# Designing a minibinder for a Nocardia protein

The target is a phage integrase SAM-like domain-containing protein from Nocardia. Its site spans helices and loops that mix aromatic, small and charged residues.

Target sequence: MAGLIDRVGIDEALKVVETEQEAEFGTVLLVEWLTKYVNSLTGVQDDGRRKYLAYIRNDIIPFFGERAPLDAVTQDTDAAWIVYLQQDKGNAPKTISDKHAILSAMLRAAVEQRPVPLLPYNPCAGMRLPRHDWA

Starting binder, 72 residues: MEELKKYYNIERRRGKWSLTFDPNAPLPKEVKRRLRAKYGFLRGFSEEEARELAEEIMRDLRKIQEEVRREQ

The two are predicted to dock like this:
């Protein structure tokens, strides 16, 4: 019976080390995070909040899907979403810029979550957007 | 699944599988819209989970195709 407490303590420590793995970001659904973010905004009037919720419902989720995890947004899928807004939705460059800015802000907030960030980086940061002369 | 590849890009990244809807899939516009809204971008699956999800998607696609056809 000698060292039983030591063996149990060592086993617990080893289990903690063995269960430590790379964090799986994006276990939260994209739609859930975006909706929570918009509904938690302070200093936004009701019509501004309704506009952002409409962007989620009509422009973001129809492209990514209601089952998409938060980390489904990447540089590649963000670029593809911009093409979708331009080609499938027929949005003008300013409209695309406005919608992208909101998505970017929502994902930045996910990066800034504490105690644990929901994303390691903002995939929308530095994205080149369509200019006036895009078709 | 081989059937799913007609409509999805299937990739493996860091031991995990992703299913990404192909916007050029040979499907009617309304079928694509409904399918994409439910299953547009799906990431982070084991091979078994991805296979099970592929079967779910194909079943739902068949339902969506029939629903859209009846609504015409």

Every structure and effect on binding described here is computed rather than measured. Each variant is made from, and compared with, the best design so far, called the parent. Substitutions are always in the binder.

## Variant 1

Problem: The starting binder has no reliable placement on the target. What does Lys16Glu+Phe41Asp+Glu56Asp, in strand 2, strand 3 and helix 3, do?

Solution: Predicted affinity is lower, and the parent stays. The variant also lacks a reliable placement, so no contacts explain the drop.

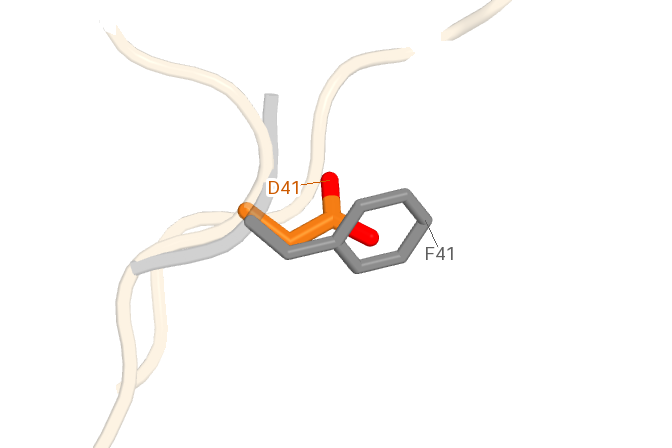
Phe41Asp, old side chain gray and new orange, with no target residue (blue in other close-ups) near enough to draw. The close-ups each come from a single predicted structure, whose polar contacts are dashed; the text counts only contacts that most of the models share.

## Variant 2

Problem: Phe41, in strand 3, has no dependable contacts. What happens when Phe41Ile trades its ring for a branched side chain?

Solution: Predicted affinity is far higher, and this becomes the parent. Ile41 packs against target Phe64, Ala72 and Thr77, and its backbone hydrogen-bonds to that of target Phe64. A compact hydrophobic side chain probably fits this patch better than a ring or a charge, letting the backbones meet.

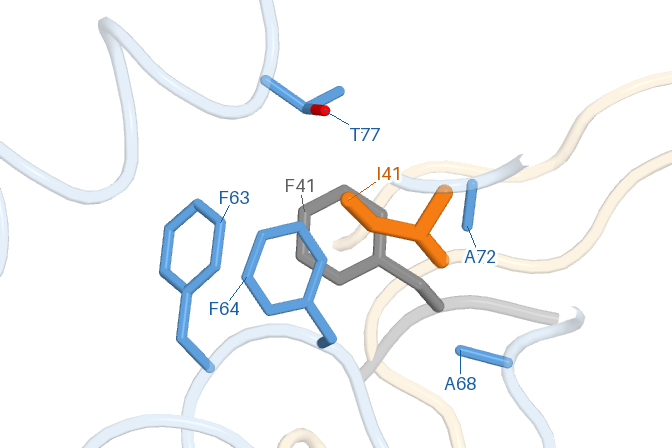
Phe41Ile beside target Phe63, Phe64, Ala72 and Thr77.

## Variant 3

Problem: Arg36, in helix 2, rests against target Phe63. How does Arg36Thr fare?

Solution: The variant has far lower predicted affinity and is dropped. No convincing complex forms in the model. Threonine may be too short to cover the target's ring, and its beta branch generally suits helices poorly.

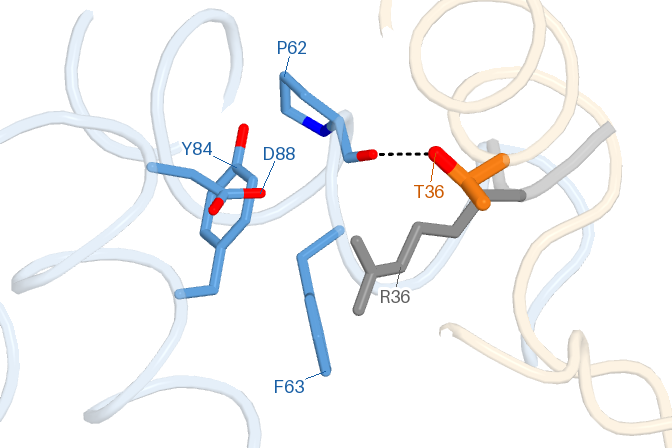
Arg36Thr with target Pro62, Phe63, Tyr84 and Asp88.

## Variant 4

Problem: Lys16, in strand 2, makes no lasting target contact. Does Lys16Arg, which keeps the positive charge, matter?

Solution: Predicted affinity is about the same, so the parent stays. Arg16 forms a salt bridge with target Glu22, but competition from water may leave that pair worth little.

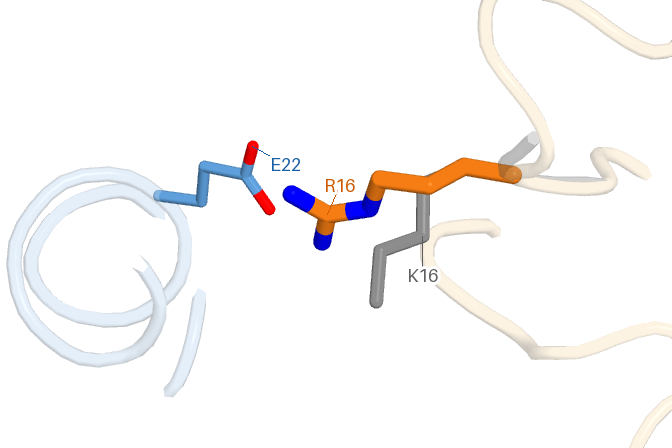
Lys16Arg with target Glu22.

## Variant 5

Problem: Ala37, in helix 2, shares a backbone hydrogen bond with target Glu66. Leu42, in strand 3, lies against target Arg67, while Glu3 in helix 1 has no steady partner. What follows from Glu3Asp+Ala37Pro+Leu42Val?

Solution: Predicted affinity is lower, and none is kept. Pro37 retains the bond and, along with Arg36, meets target Pro62, but Val42 only grazes target Arg67. Binder Gly40 loses its backbone bond to target Phe64. Binder Arg43 trades its hold on target Ala72 and the Asp71 backbone for packing on target Pro69 and a salt bridge to Asp71. The new contacts seem not to repay the lost ones.

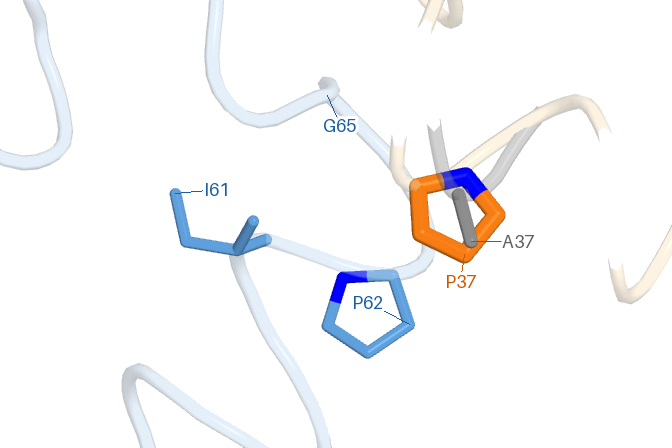
Ala37Pro with target Ile61, Pro62 and Gly65.

## Variant 6

Problem: In a binder loop, Tyr39 brushes target Gly65 and Arg67, and Gly40 bonds to the backbone of target Phe64. Glu56, in helix 3, forms a salt bridge with target Arg67. What does Tyr39Trp+Gly40Pro+Glu56Phe do?

Solution: Predicted affinity is far lower, and the parent stands. The binder has no clear placement. Proline restricts the backbone and lacks an amide hydrogen, while phenylalanine cannot form the salt bridge; either could contribute, as could tryptophan's bulk.

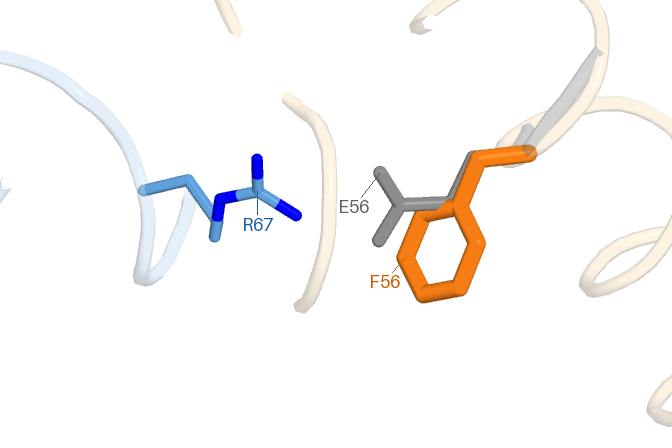
Glu56Phe with target Arg67.

## Variant 7

Problem: Arg36, Ala37 and Leu42 contact target Phe63, Glu66 and Arg67 respectively, and Lys38, in helix 2, skims target Gly65 to Arg67. How does Arg36Lys+Ala37Ser+Lys38Glu+Leu42Ser compare?

Solution: With far lower predicted affinity, it is set aside. Its docking is uncertain. Ser42 offers less packing surface and Glu38 may repel target Glu66, but the effects cannot be separated.

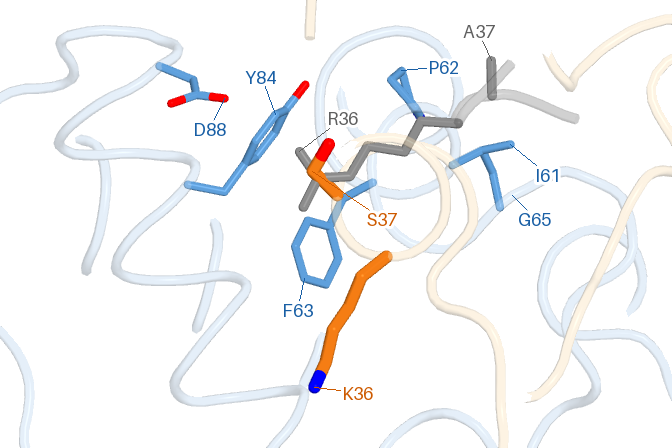
Arg36Lys+Ala37Ser near target Pro62, Phe63, Gly65 and Asp88.

## Variant 8

Problem: Arg13, in strand 1, has no stable target contact. What comes of reversing its charge with Arg13Glu?

Solution: Predicted affinity is essentially unchanged, and the parent remains. Glu13 finds no partner either. Binder Lys38 gains a backbone hydrogen bond with target Glu66, apparently to little effect.

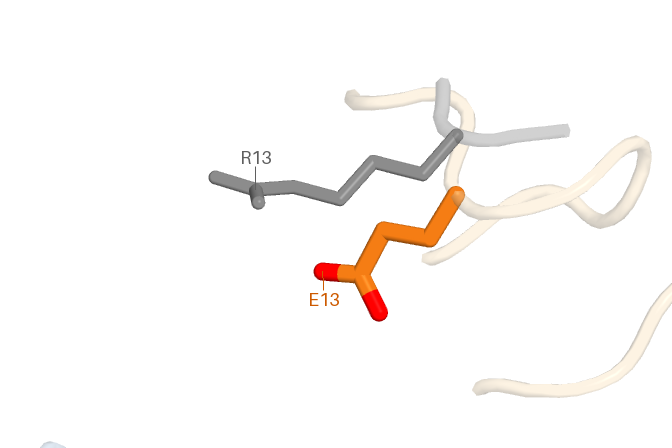
Arg13Glu, with no target residue close enough to draw.

## Variant 9

Problem: Arg43, in strand 3, hydrogen-bonds to the backbone of target Asp71 and leans on target Ala72. Ala37 bonds to target Glu66, and Tyr39 lightly touches that loop. What about Ala37Gly+Tyr39Ala+Arg43Leu?

Solution: Predicted affinity is far lower, so the variant is discarded. No dependable interface remains. Leucine's side chain cannot hydrogen-bond, and glycine may loosen helix 2, though neither is tested alone.

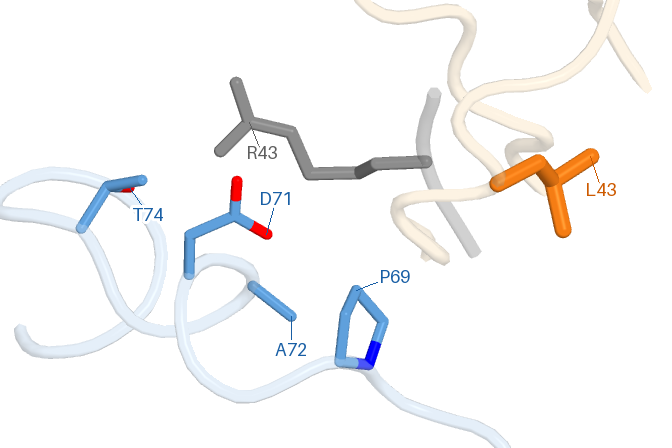
Arg43Leu with target Pro69, Asp71, Ala72 and Thr74.

## Variant 10

Problem: Arg13Glu+Lys16Arg+Leu19Phe+Glu48Arg alters residues in strands 1 and 2 and helix 3, none in steady contact with the target. What is the result?

Solution: Predicted affinity is higher, and all four pass into the new parent. None gains a steady contact. Binder Lys38 bonds to the backbone of target Glu66, but it also does so in variant 8, so contacts do not explain the gain. Effects on the binder's fold or charge are possible.

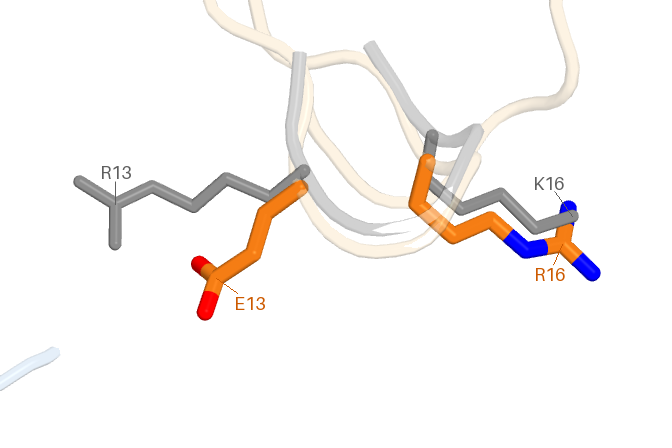
Arg13Glu+Lys16Arg, with no target residue within drawing range.

## Variant 11

Problem: Arg36 now touches target Phe63 and forms a salt bridge with target Asp88. Ala37 bonds to target Glu66, and Ile41 nestles among target Phe63, Phe64, Ala72 and Thr77. How does Arg36His+Ala37Gln+Ile41Lys fare?

Solution: The parent stays, as predicted affinity is far lower. The variant cannot be placed reliably. Burying lysine's charge in a largely nonpolar patch is a likely cost, although the other substitutions may contribute.

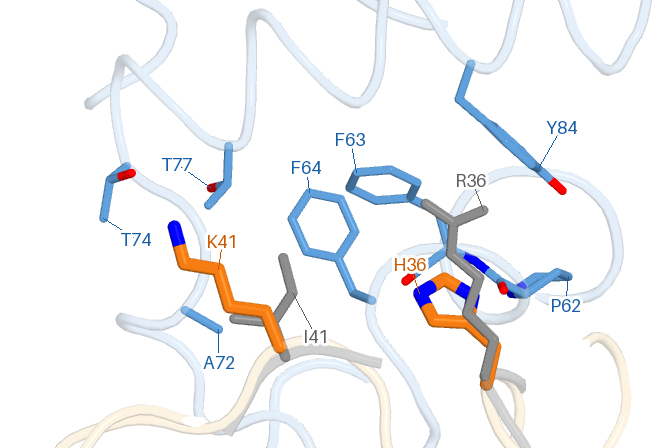
Arg36His+Ile41Lys with target Phe63, Phe64, Ala72 and Thr77.

## Variant 12

Problem: Arg43 reaches the backbone of target Asp71 and lies on target Ala72. What does Arg43His change?

Solution: Predicted affinity is lower, so arginine stays. His43 hydrogen-bonds to and packs against target Asp71 but loses target Ala72. Arginine's length probably lets it serve both.

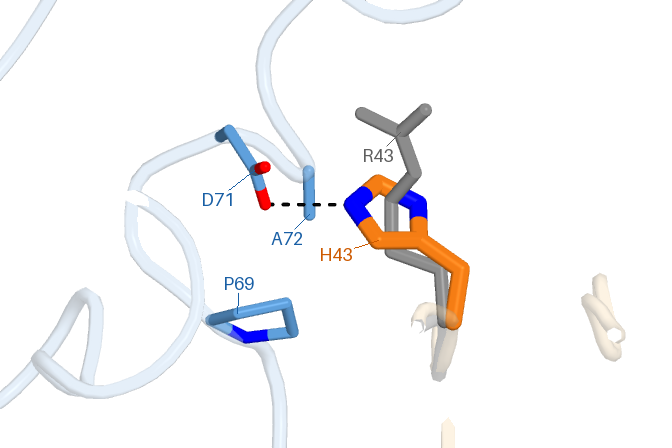
Arg43His with target Pro69, Asp71 and Ala72.

## Variant 13

Problem: Lys6 in helix 1 and Phe45 in strand 3 lack steady target contacts, and Leu53 in helix 3 just grazes target Arg67. What does Lys6Arg+Phe45Leu+Leu53Met do?

Solution: It gives higher predicted affinity and becomes the parent. Met53 still only grazes target Arg67, and the others gain no partner. Contacts leave the improvement unexplained; better packing within the binder is one possibility.

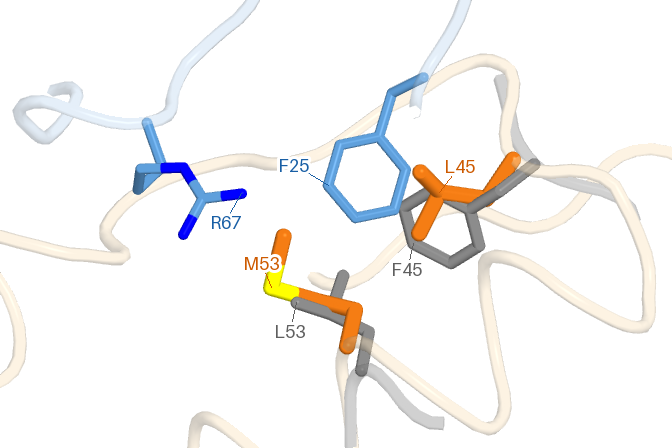
Phe45Leu+Leu53Met with target Phe25 and Arg67.

## Variant 14

Problem: Arg36, Ala37 and Leu42 still meet target Phe63, Glu66 and Arg67, while Glu49 in helix 3 has no regular contact. What follows from Arg36Leu+Ala37Val+Leu42Lys+Glu49Arg?

Solution: Predicted affinity is far lower, and nothing is carried forward. The modelled complex becomes unreliable. Lys42 may repel target Arg67, and valine may strain helix 2, but no single cause is isolated.

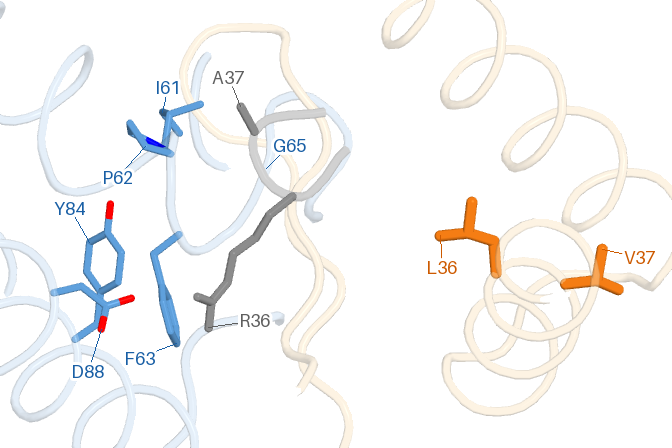
Arg36Leu+Ala37Val near target Pro62, Phe63, Gly65 and Tyr84.

## Variant 15

Problem: Lys38 now makes backbone hydrogen bonds with target Glu66 and Arg67. Arg43 contacts target Asp71, Ala72 and Thr74, and Glu49 has no steady partner. How does Lys38Phe+Arg43Asn+Glu49Val compare?

Solution: Far lower predicted affinity leaves the parent in place. No trustworthy arrangement emerges. Asparagine probably lacks arginine's reach, and removing positive charges beside the target's acidic loop residues may also hurt.

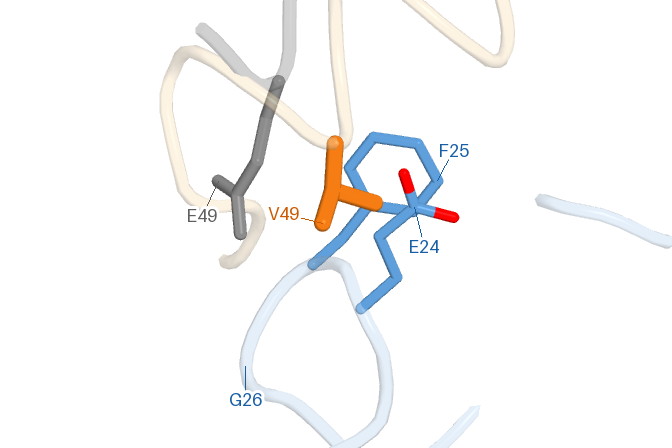
Glu49Val with target Glu24, Phe25 and Gly26.

## Variant 16

Problem: Arg36 packs against target Phe63, whereas binder Glu11 in strand 1 and Glu67 in helix 3 have no lasting contacts. What does Glu11Lys+Arg36Gln+Glu67Asp do?

Solution: Predicted affinity holds about level, and the parent is retained. Gln36 still packs against target Phe63 and hydrogen-bonds to its backbone. Positive charge at position 36 therefore seems dispensable in this combination, where a fairly long polar side chain takes over.

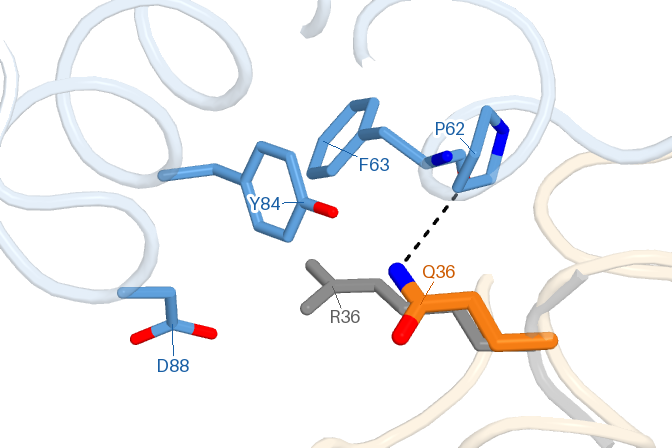
Arg36Gln with target Pro62, Phe63, Tyr84 and Asp88.

## Variant 17

Problem: Ala37 bonds to target Glu66, Ile41 sits against target Phe64, Ala72 and Thr77, and Met53 brushes target Arg67. What happens with Ala37Pro+Ile41Phe+Met53Ile?

Solution: Predicted affinity is far lower, and the variant is dropped. Like the starting binder, it has no settled position. Variant 2 makes the returning Phe41 the main suspect, though Pro37 also accompanies a loss in variant 5.

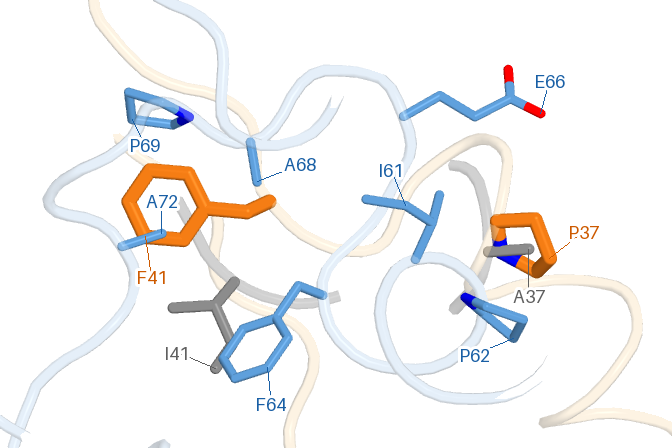
Ala37Pro+Ile41Phe with target Pro62, Phe64, Glu66 and Ala72.

## Variant 18

Problem: Lys38 bonds to target Glu66 and Arg67 through its backbone. What is the effect of Lys38Gln?

Solution: Predicted affinity is far lower, so lysine stays. The binder no longer docks convincingly, which backbone contacts alone do not explain. Lysine's charge may attract the acidic target loop, consistent with the losses in variants carrying Glu38 or Phe38.

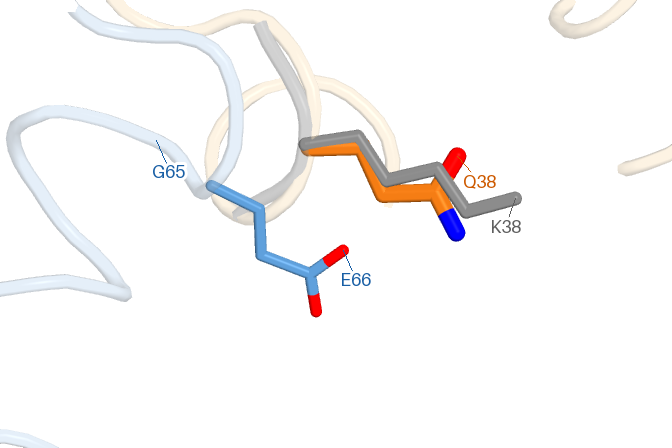
Lys38Gln with target Gly65 and Glu66.

## What the target wants

The best design is variant 13, whose predicted affinity is far higher than the starting binder's. It carries Lys6Arg+Arg13Glu+Lys16Arg+Leu19Phe+Phe41Ile+Phe45Leu+Glu48Arg+Leu53Met.

Final sequence: MEELKRYYNIERERGRWSFTFDPNAPLPKEVKRRLRAKYGILRGLSEREAREMAEEIMRDLRKIQEEVRREQ

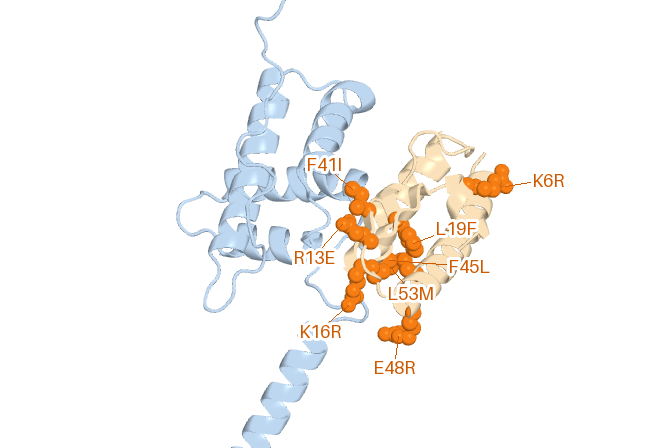
The final complex, target pale blue and binder pale orange, with side chains that differ from the start as orange spheres.

The predictions favor an interface carried by binder residues 36 to 43, with backbone hydrogen bonds to target Phe64, Glu66 and Arg67. At its center, position 41 wants a compact hydrophobic side chain, isoleucine, against target Phe64, Ala72 and Thr77.

Around it, they favor arginine or glutamine at 36 against target Phe63, lysine at 38, and the long arginine at 43 reaching target Asp71 and Ala72. Binder Ala37 and Gly40 supply backbone bonds, while Tyr39, Leu42 and Glu56 surround target Arg67. These five seem worth keeping, though they are changed only in combinations.

The predictions disfavor a ring or, less certainly, a charge at 41, threonine at 36, loss of lysine at 38 and shorter side chains at 43. Once this stretch is in place, further predicted gains come from grouped substitutions outside it.